Editing a minibinder against DNA polymerase III subunit chi

The target is DNA polymerase III subunit chi from a Gammaproteobacteria bacterium.

Target sequence: MIFYYLISKLKKIAFFYILNDINQYRNNICQVIKQYYKKEYKIVVVANSDDLIEEIDNELWKFEQISFIPHTTYKKLDSTAPIIICKKNQIPENLVNSEFEILINLSDDFPKDYERYKIIIEFVLPDENMKKKSRDHYIMYKKNNFETIHEKILANG

Starting binder, the first baseline: DLGSVVRFLAILYSDADAEEGAKSLLEDYLEMPEEEQKELIKVTKEELEKNPDTKFYKAFLEEVSK

The two are predicted to dock like this:
């Protein structure tokens, strides 16, 4: 849609993916990474813990055996990788440039560097504490002139 | 589209927090042009008709009638 495209070009997007099944979280993270990678976006993924980073890395390795999704983590930095997975305060500033238009925010915090990205992706998990986090982020994105969009992810995708 | 926005907010604000969500949306509503205000009310009524047990929609419509 030309008109919608023009509006989104003037505003940054906060995209909320709604999950009803916590067991599908890691797989859905990888599917979203794949979706935007296939559209030729470069992606930063920010997580709270090394455990989550390792889980995503392992899931992407399974995808790479069949899907060719090149990525790097903060522990194995590759300056040419289109997907960087790191902790919230360990973004490698020398590797993340203006071509990285997508942030996938898996952390609990509103991203300090929100202005860098055109699209910031959040996951709304079914737990009430996690929904409370998503509410706080939604309010912050609205205050900072982001357009908010959402999509429900069904368990059998 | 405004229908999509109200559906999203109904997910974020469970029934226990529906009034908080309604007041937050009211703040946005008051700053909207009149045409968008009318559209928001219209789509919220449509969503309430589809999902009459969802407290967020009713809570917002009550806030705008004050």
């Amino acid at each position: 849609m030309i008109f919608y495209y023009l509006i989104s070009k003037l505003k940054k997007i906060a995209f909320f993916y709604i999950l009803n099944d916590i067991n599908q979280y890691r797989n859905n993270i990888c599917q979203v990474i794949k979706q935007y990678y296939k559209k030729e976006y470069k992606i930063v993924v920010v997580a709270n813990s090394d455990d989550l980073i390792e889980e995503i890395d392992n899931e992407l390795w399974k995808f790479e055996q069949i899907s060719f999704i090149p990525h790097t983590t903060y522990k194995k930095l590759d300056s040419t990788a289109p997907i960087i997975i790191c902790k919230k305060n360990q973004i490698p500033e020398n590797l993340v440039n203006s071509e990285f238009e997508i942030l996938i925010n898996l952390s609990d915090d509103f991203p300090k560097d929100y202005e860098r990205y055109k699209i910031i992706i959040e996951f709304v998990l079914p737990d009430e504490n996690m929904k409370k986090k998503s509410r706080d982020h939604y309010i912050m994105y609205k205050k900072n002139n982001f357009e908010t969009i959402h999509e429900k992810i069904l368990a059998n995708g | 589209d405004l229908g999509s926005v109200v559906r999203f907010l109904a997910i974020l604000y469970s029934d226990a927090d529906a009034e908080e969500g309604a007041k937050s949306l009211l703040e946005d509503y008051l700053e909207m042009p009149e045409e968008e205000q009318k559209e928001l009310i219209k789509v919220t009524k449509e969503e309430l008709e589809k999902n009459p047990d969802t407290k967020f929609y009713k809570a917002f419509l009550e806030e705008v009638s004050k």

All structures and binding outcomes here are computed predictions, not measurements.

Round 1. The binder edits are S4D, V5A and D28K. In the first helix, Ser4 makes a backbone hydrogen bond with target His150 and Val5 grazes target Tyr138; in the second, Asp28 forms a salt bridge with target Lys142. The variant is predicted to bind worse. It has no reliable bound pose, possibly because Lys28 repels that lysine, though the three effects cannot be separated.

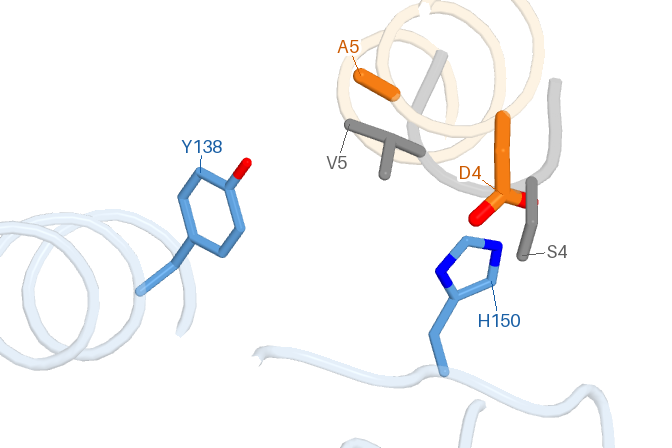
S4D and V5A near target Tyr138 and His150, with old side chains gray, new ones orange and target residues blue. Here and below, any dashes link polar atoms that lie close in one sampled model; the discussion ignores those that don't recur across predictions.

Round 2. L12F replaces a first-helix leucine that rests against target Val124 and Tyr138 and makes a backbone hydrogen bond with target Arg135. Predicted binding is weakened relative to the baseline. No dependable placement emerges, suggesting that the rigid ring fits poorly here.

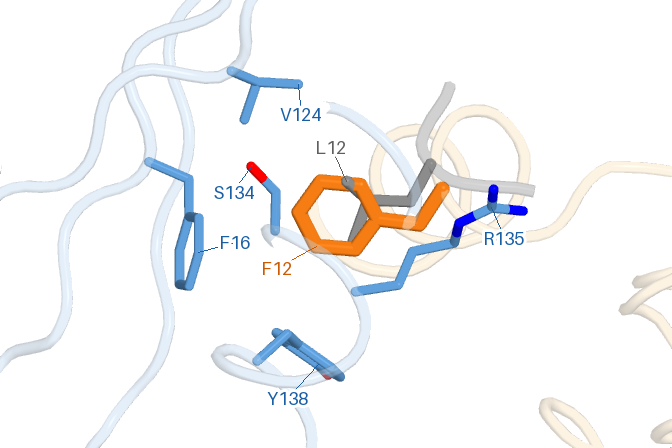
L12F among target Phe16, Val124, Arg135 and Tyr138.

Round 3. F8Q, L9I and D28N come together. First-helix Phe8 packs against target Phe16, Ile18, Tyr138 and His150, Leu9 touches target Tyr138, and Asp28 pairs with target Lys142. Bearing these edits, the binder is expected to bind less strongly. Its position becomes uncertain. Losing the ring or the salt bridge could be responsible, as could the reshaped side chain at position 9.

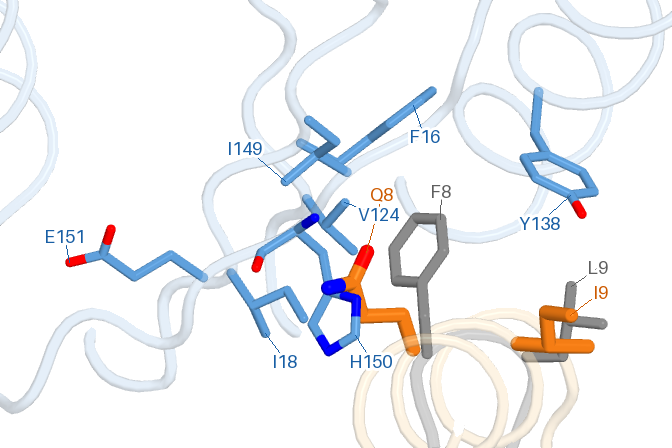
F8Q and L9I, overlaid on the baseline pose, near target Phe16, Ile18, Tyr138 and His150.

Round 4. V5A alone trims the valine that grazes target Tyr138. For predicted binding, the edit is neutral, and it is not kept. Ala5 makes no consistent contact, so the original touch probably contributes little.

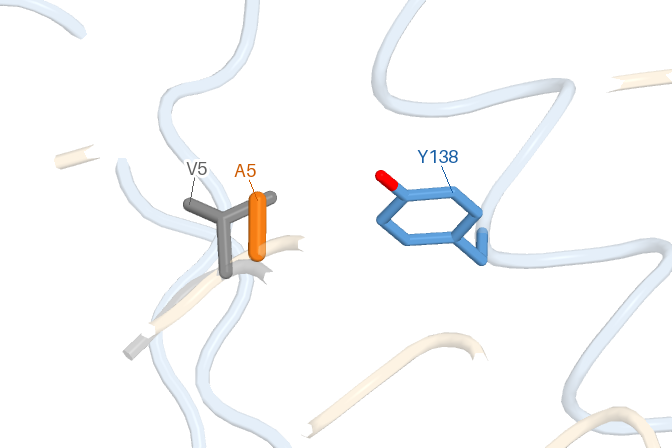
V5A beside target Tyr138.

Round 5. L12D substitutes an acid for the leucine lying against target Val124 and Tyr138. The variant is predicted to bind worse. The complex cannot be modelled with confidence, plausibly because burying a charge against these side chains is costly.

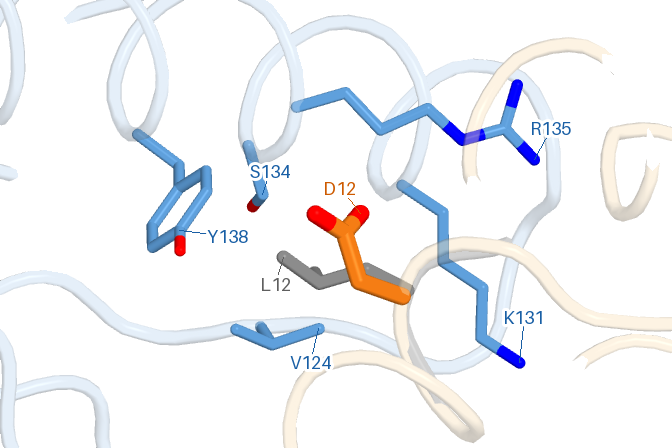
L12D, overlaid on the baseline pose, near target Val124, Arg135 and Tyr138.

Round 6. The edits are S4D, F8H and Y13N. Ser4 bonds to target His150, Phe8 covers the patch around target Phe16 and Ile18, and loop residue Tyr13 leans on target Arg135. Computed binding falls below the baseline. No trustworthy pose results. Making two aromatic side chains smaller and more polar likely sacrifices packing, but neither change is isolated.

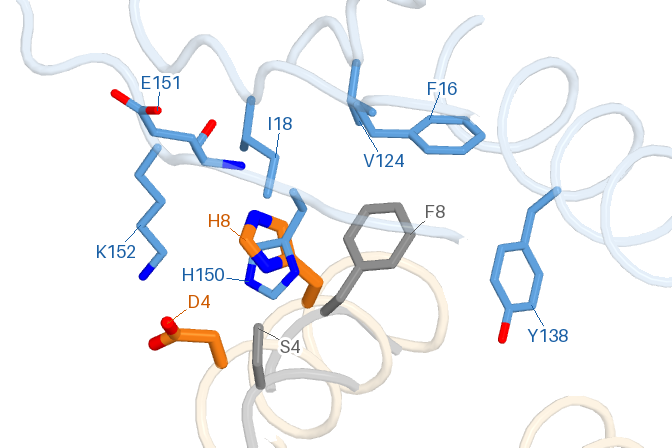
F8H and S4D, overlaid on the baseline pose, near target Phe16, Ile18 and His150.

Round 7. L12Q puts an uncharged amide where leucine meets target Val124 and Tyr138. With this edit, the binder is expected to bind less strongly. Its placement is again unreliable. Since Phe, Asp and Gln all fare worse, the site seems sensitive to both shape and polarity.

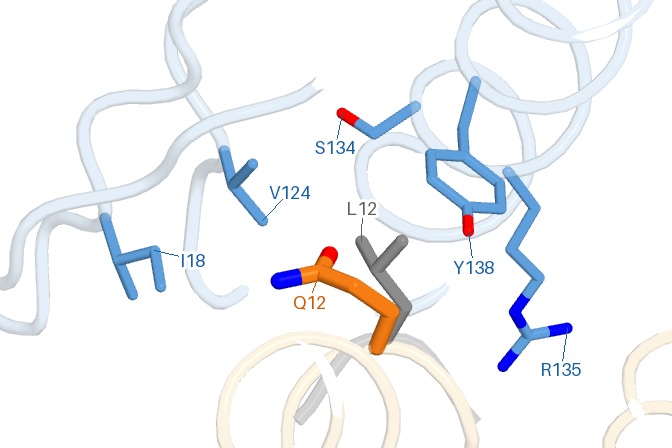
L12Q, overlaid on the baseline pose, near target Ile18, Val124 and Tyr138.

Round 8. V5I and S14D alter two glancing contacts: Val5 with target Tyr138, and loop residue Ser14 with target Glu128 and Arg135. For predicted binding, the pair is neutral, and the baseline stays. Ile5 still only brushes the tyrosine. Asp14 sits near the like charge of target Glu128, apparently at little net cost.

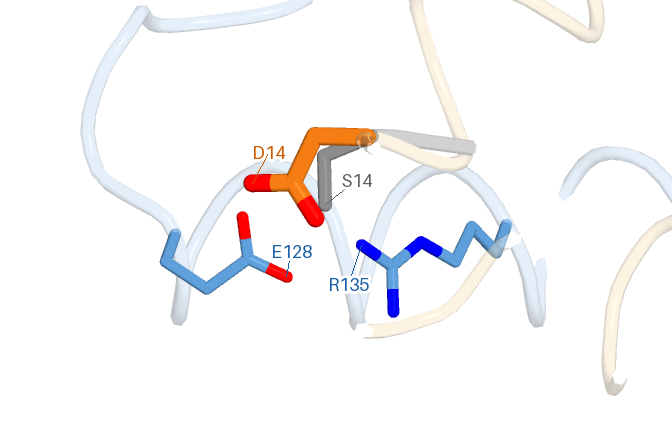
S14D beside target Glu128 and Arg135.

Round 9. The edits are F8Q, I11V and D17R. Phe8 and first-helix Ile11 both contact target Ile18, while loop residue Asp17 packs against target Arg135 and forms a salt bridge with it. The variant is predicted to bind worse. It lacks a clear bound pose. Reduced hydrophobic packing and repulsion between arginines are both plausible causes.

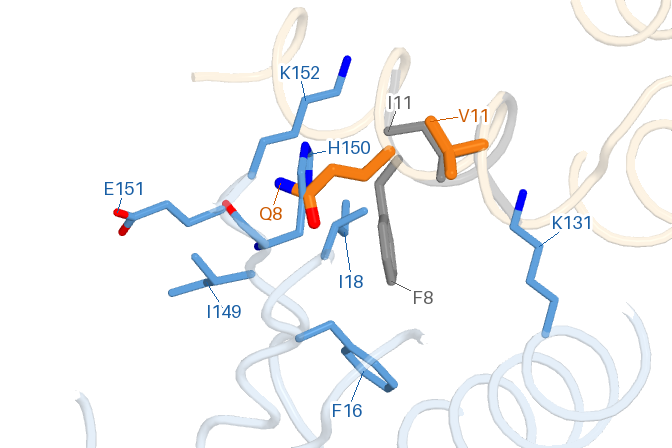
F8Q and I11V, overlaid on the baseline pose, near target Phe16, Ile18 and His150.

Round 10. L9A, I11W and S14H are combined. Leu9 contacts target Tyr138, Ile11 contacts target Ile18, and Ser14 skims target Glu128 and Arg135. Modelled binding is weaker than the baseline's. The pose is too uncertain to supply contacts. Alanine may leave a gap or tryptophan may crowd its neighbors, but no single edit can be blamed.

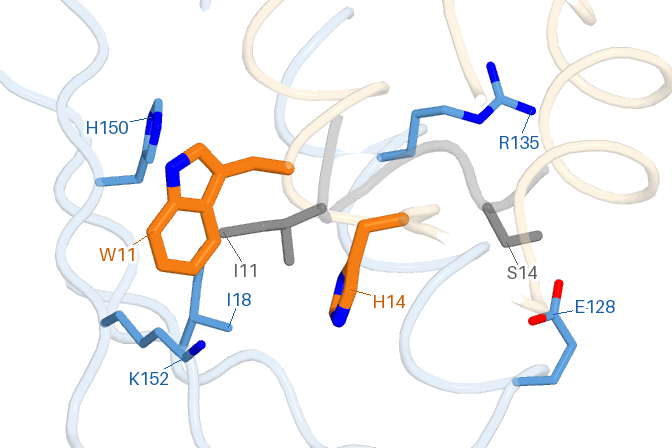
I11W and S14H near target Ile18, Glu128 and Arg135.

Round 11. L12Y exchanges the leucine against target Val124 and Tyr138 for tyrosine. Carrying it, the binder is expected to bind less strongly. As with phenylalanine, no convincing pose appears, which suggests that this site has little room for a ring.

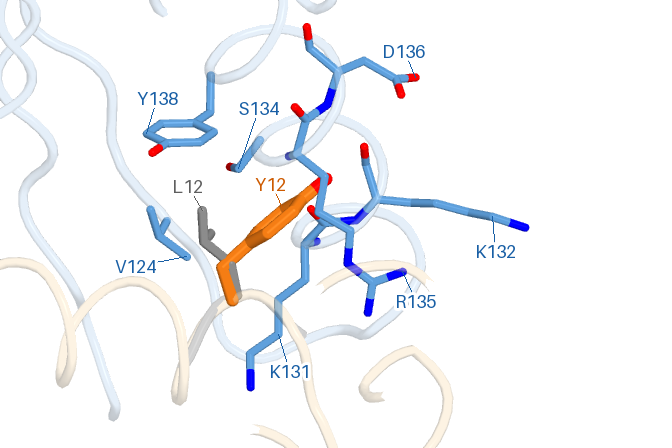
L12Y, overlaid on the baseline pose, near target Val124, Lys131, Arg135 and Tyr138.

Round 12. S4D alone replaces the serine that has a backbone hydrogen bond with target His150. As far as predicted binding goes, it is neutral, and the starting design remains the baseline. Asp4 only grazes the histidine, so the bond appears dispensable. This points toward the other edits in round 6 and, with round 4, toward D28K in round 1, although combined effects remain possible.

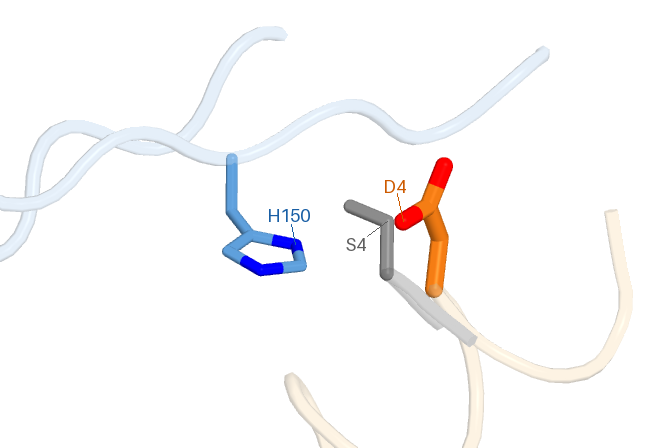
S4D beside target His150.

Round 13. Y13W enlarges the loop aromatic that leans on target Arg135. The variant is predicted to bind far better and becomes the baseline. Trp13 keeps that contact and also reaches target Tyr138 and Ile139. The broad indole probably helps by spanning neighboring turns of the target helix and covering more nonpolar surface.

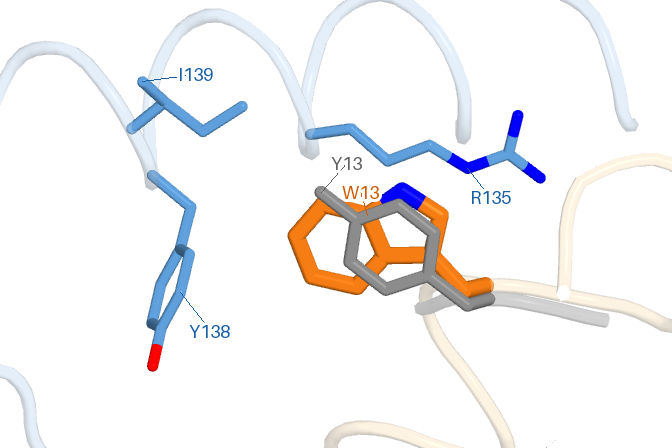
Y13W with target Arg135, Tyr138 and Ile139.

Round 14. D17G and D28E change two salt-bridging residues: Asp17 pairs with target Arg135, and Asp28 with target Lys142. Predicted binding improves on the baseline, and both edits carry forward. Gly17 scarcely reaches the arginine, Glu28 preserves its bridge, and binder Trp13 loses contact with target Tyr138. These contacts do not explain the gain, and neither edit is tested alone.

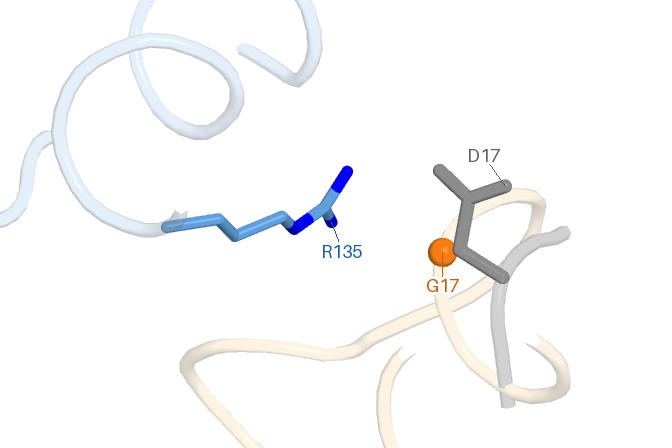
D17G beside target Arg135.

Round 15. I11Y replaces an isoleucine that contacts target Ile18 and now also makes a backbone hydrogen bond with target Lys131. The binder is expected to bind with roughly unchanged strength, so the edit is not kept. Tyr11 retains both interactions and adds packing against target Val124 and Lys131, while binder Leu12 loses its contact with that valine. The gains and loss may cancel.

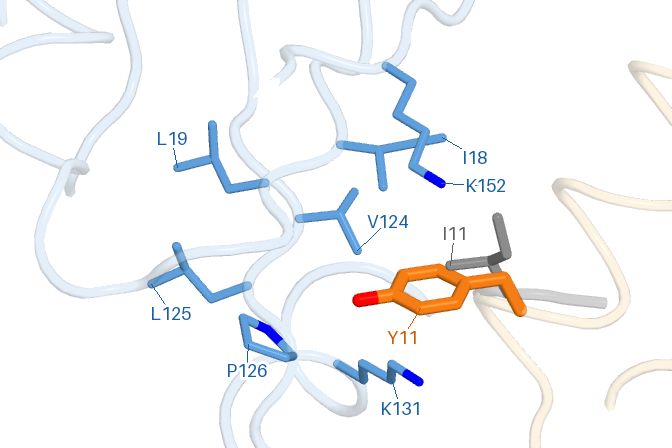
I11Y among target Ile18, Val124, Pro126 and Lys131.

Round 16. The edits are I11Y, S24V and N51H. Ile11 contacts target Ile18 and Lys131, second-helix Ser24 brushes target Ile139, and loop residue Asn51 has no lasting target contact. For predicted binding, the combination is beneficial and becomes the baseline. Tyr11 keeps the earlier contacts and adds packing against target Lys131, Val24 rests on target Tyr138 and Ile139, and His51 stays unengaged. Binder Trp13 regains target Tyr138, and binder Glu28 hydrogen-bonds to it. Binder Leu12 trades target Val124 and Tyr138 for Lys131. With I11Y neutral alone, valine's nonpolar packing is a plausible contributor, but it is not isolated.

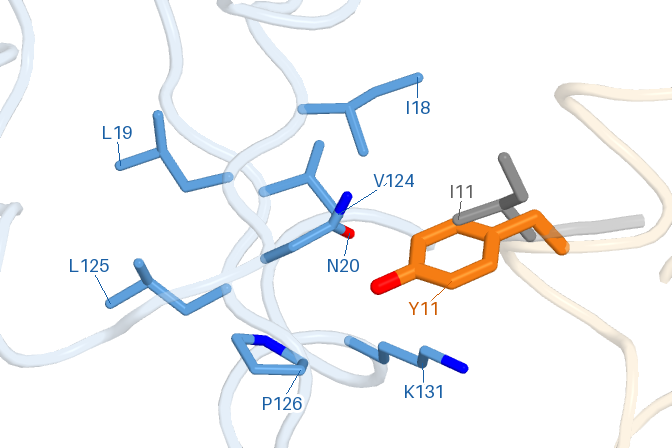
I11Y with target Ile18, Leu19, Val124 and Lys131.

Round 17. G17V adds a side chain to a loop glycine that now makes no consistent target contact. The variant is predicted to bind better and is kept. Val17 lies against target Arg135, and binder Leu12 recovers target Val124. Valine likely covers the arginine's hydrocarbon stem, restoring packing without a salt bridge.

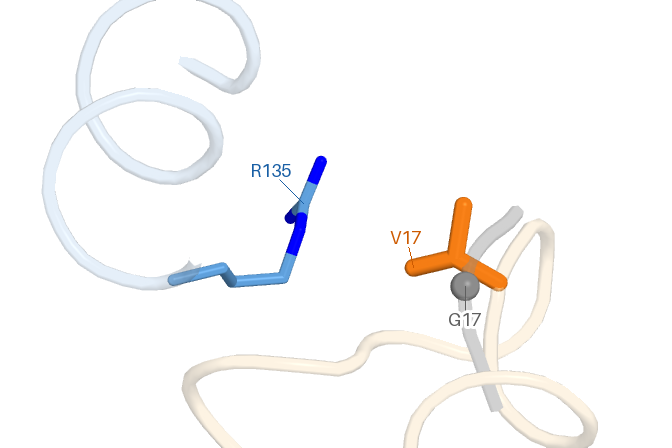
G17V beside target Arg135.

The best design carries I11Y, Y13W, D17V, S24V, D28E and N51H. It has a confidently modelled interface and is predicted to bind far better than the start.

Final sequence: DLGSVVRFLAYLWSDAVAEEGAKVLLEEYLEMPEEEQKELIKVTKEELEKHPDTKFYKAFLEEVSK

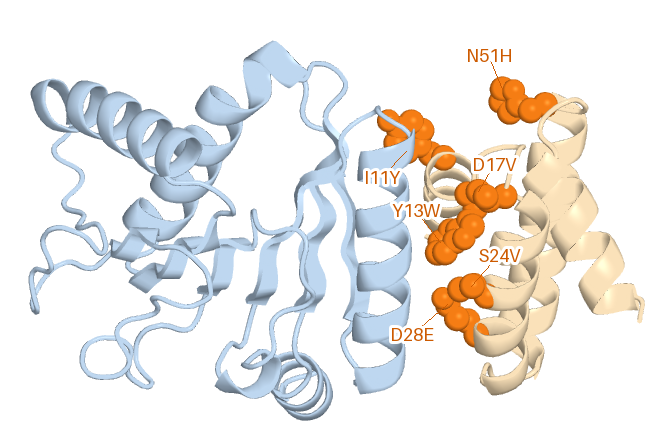
The final complex, with the target pale blue, the binder pale orange and side chains that differ from the start as orange spheres.

The predictions favor a binder that lays a hydrophobic face across the target's strands and the helix bearing Arg135, Tyr138 and Ile139. On the binder's first helix, this means retaining Phe8 and Leu9, though both are varied only in combinations, with Ile or Tyr at position 11 and leucine at 12. Tryptophan at 13 gives the largest isolated gain. Small nonpolar valine suits position 17 and, less certainly, 24, while an acid at 28 complements target Lys142. Binder positions 4, 5 and 14 tolerate some change. The predictions argue against aromatic or polar replacements for Leu12 and, on evidence from combined edits only, against smaller polar residues at 8 and 13 or positive charges facing target Arg135 and Lys142.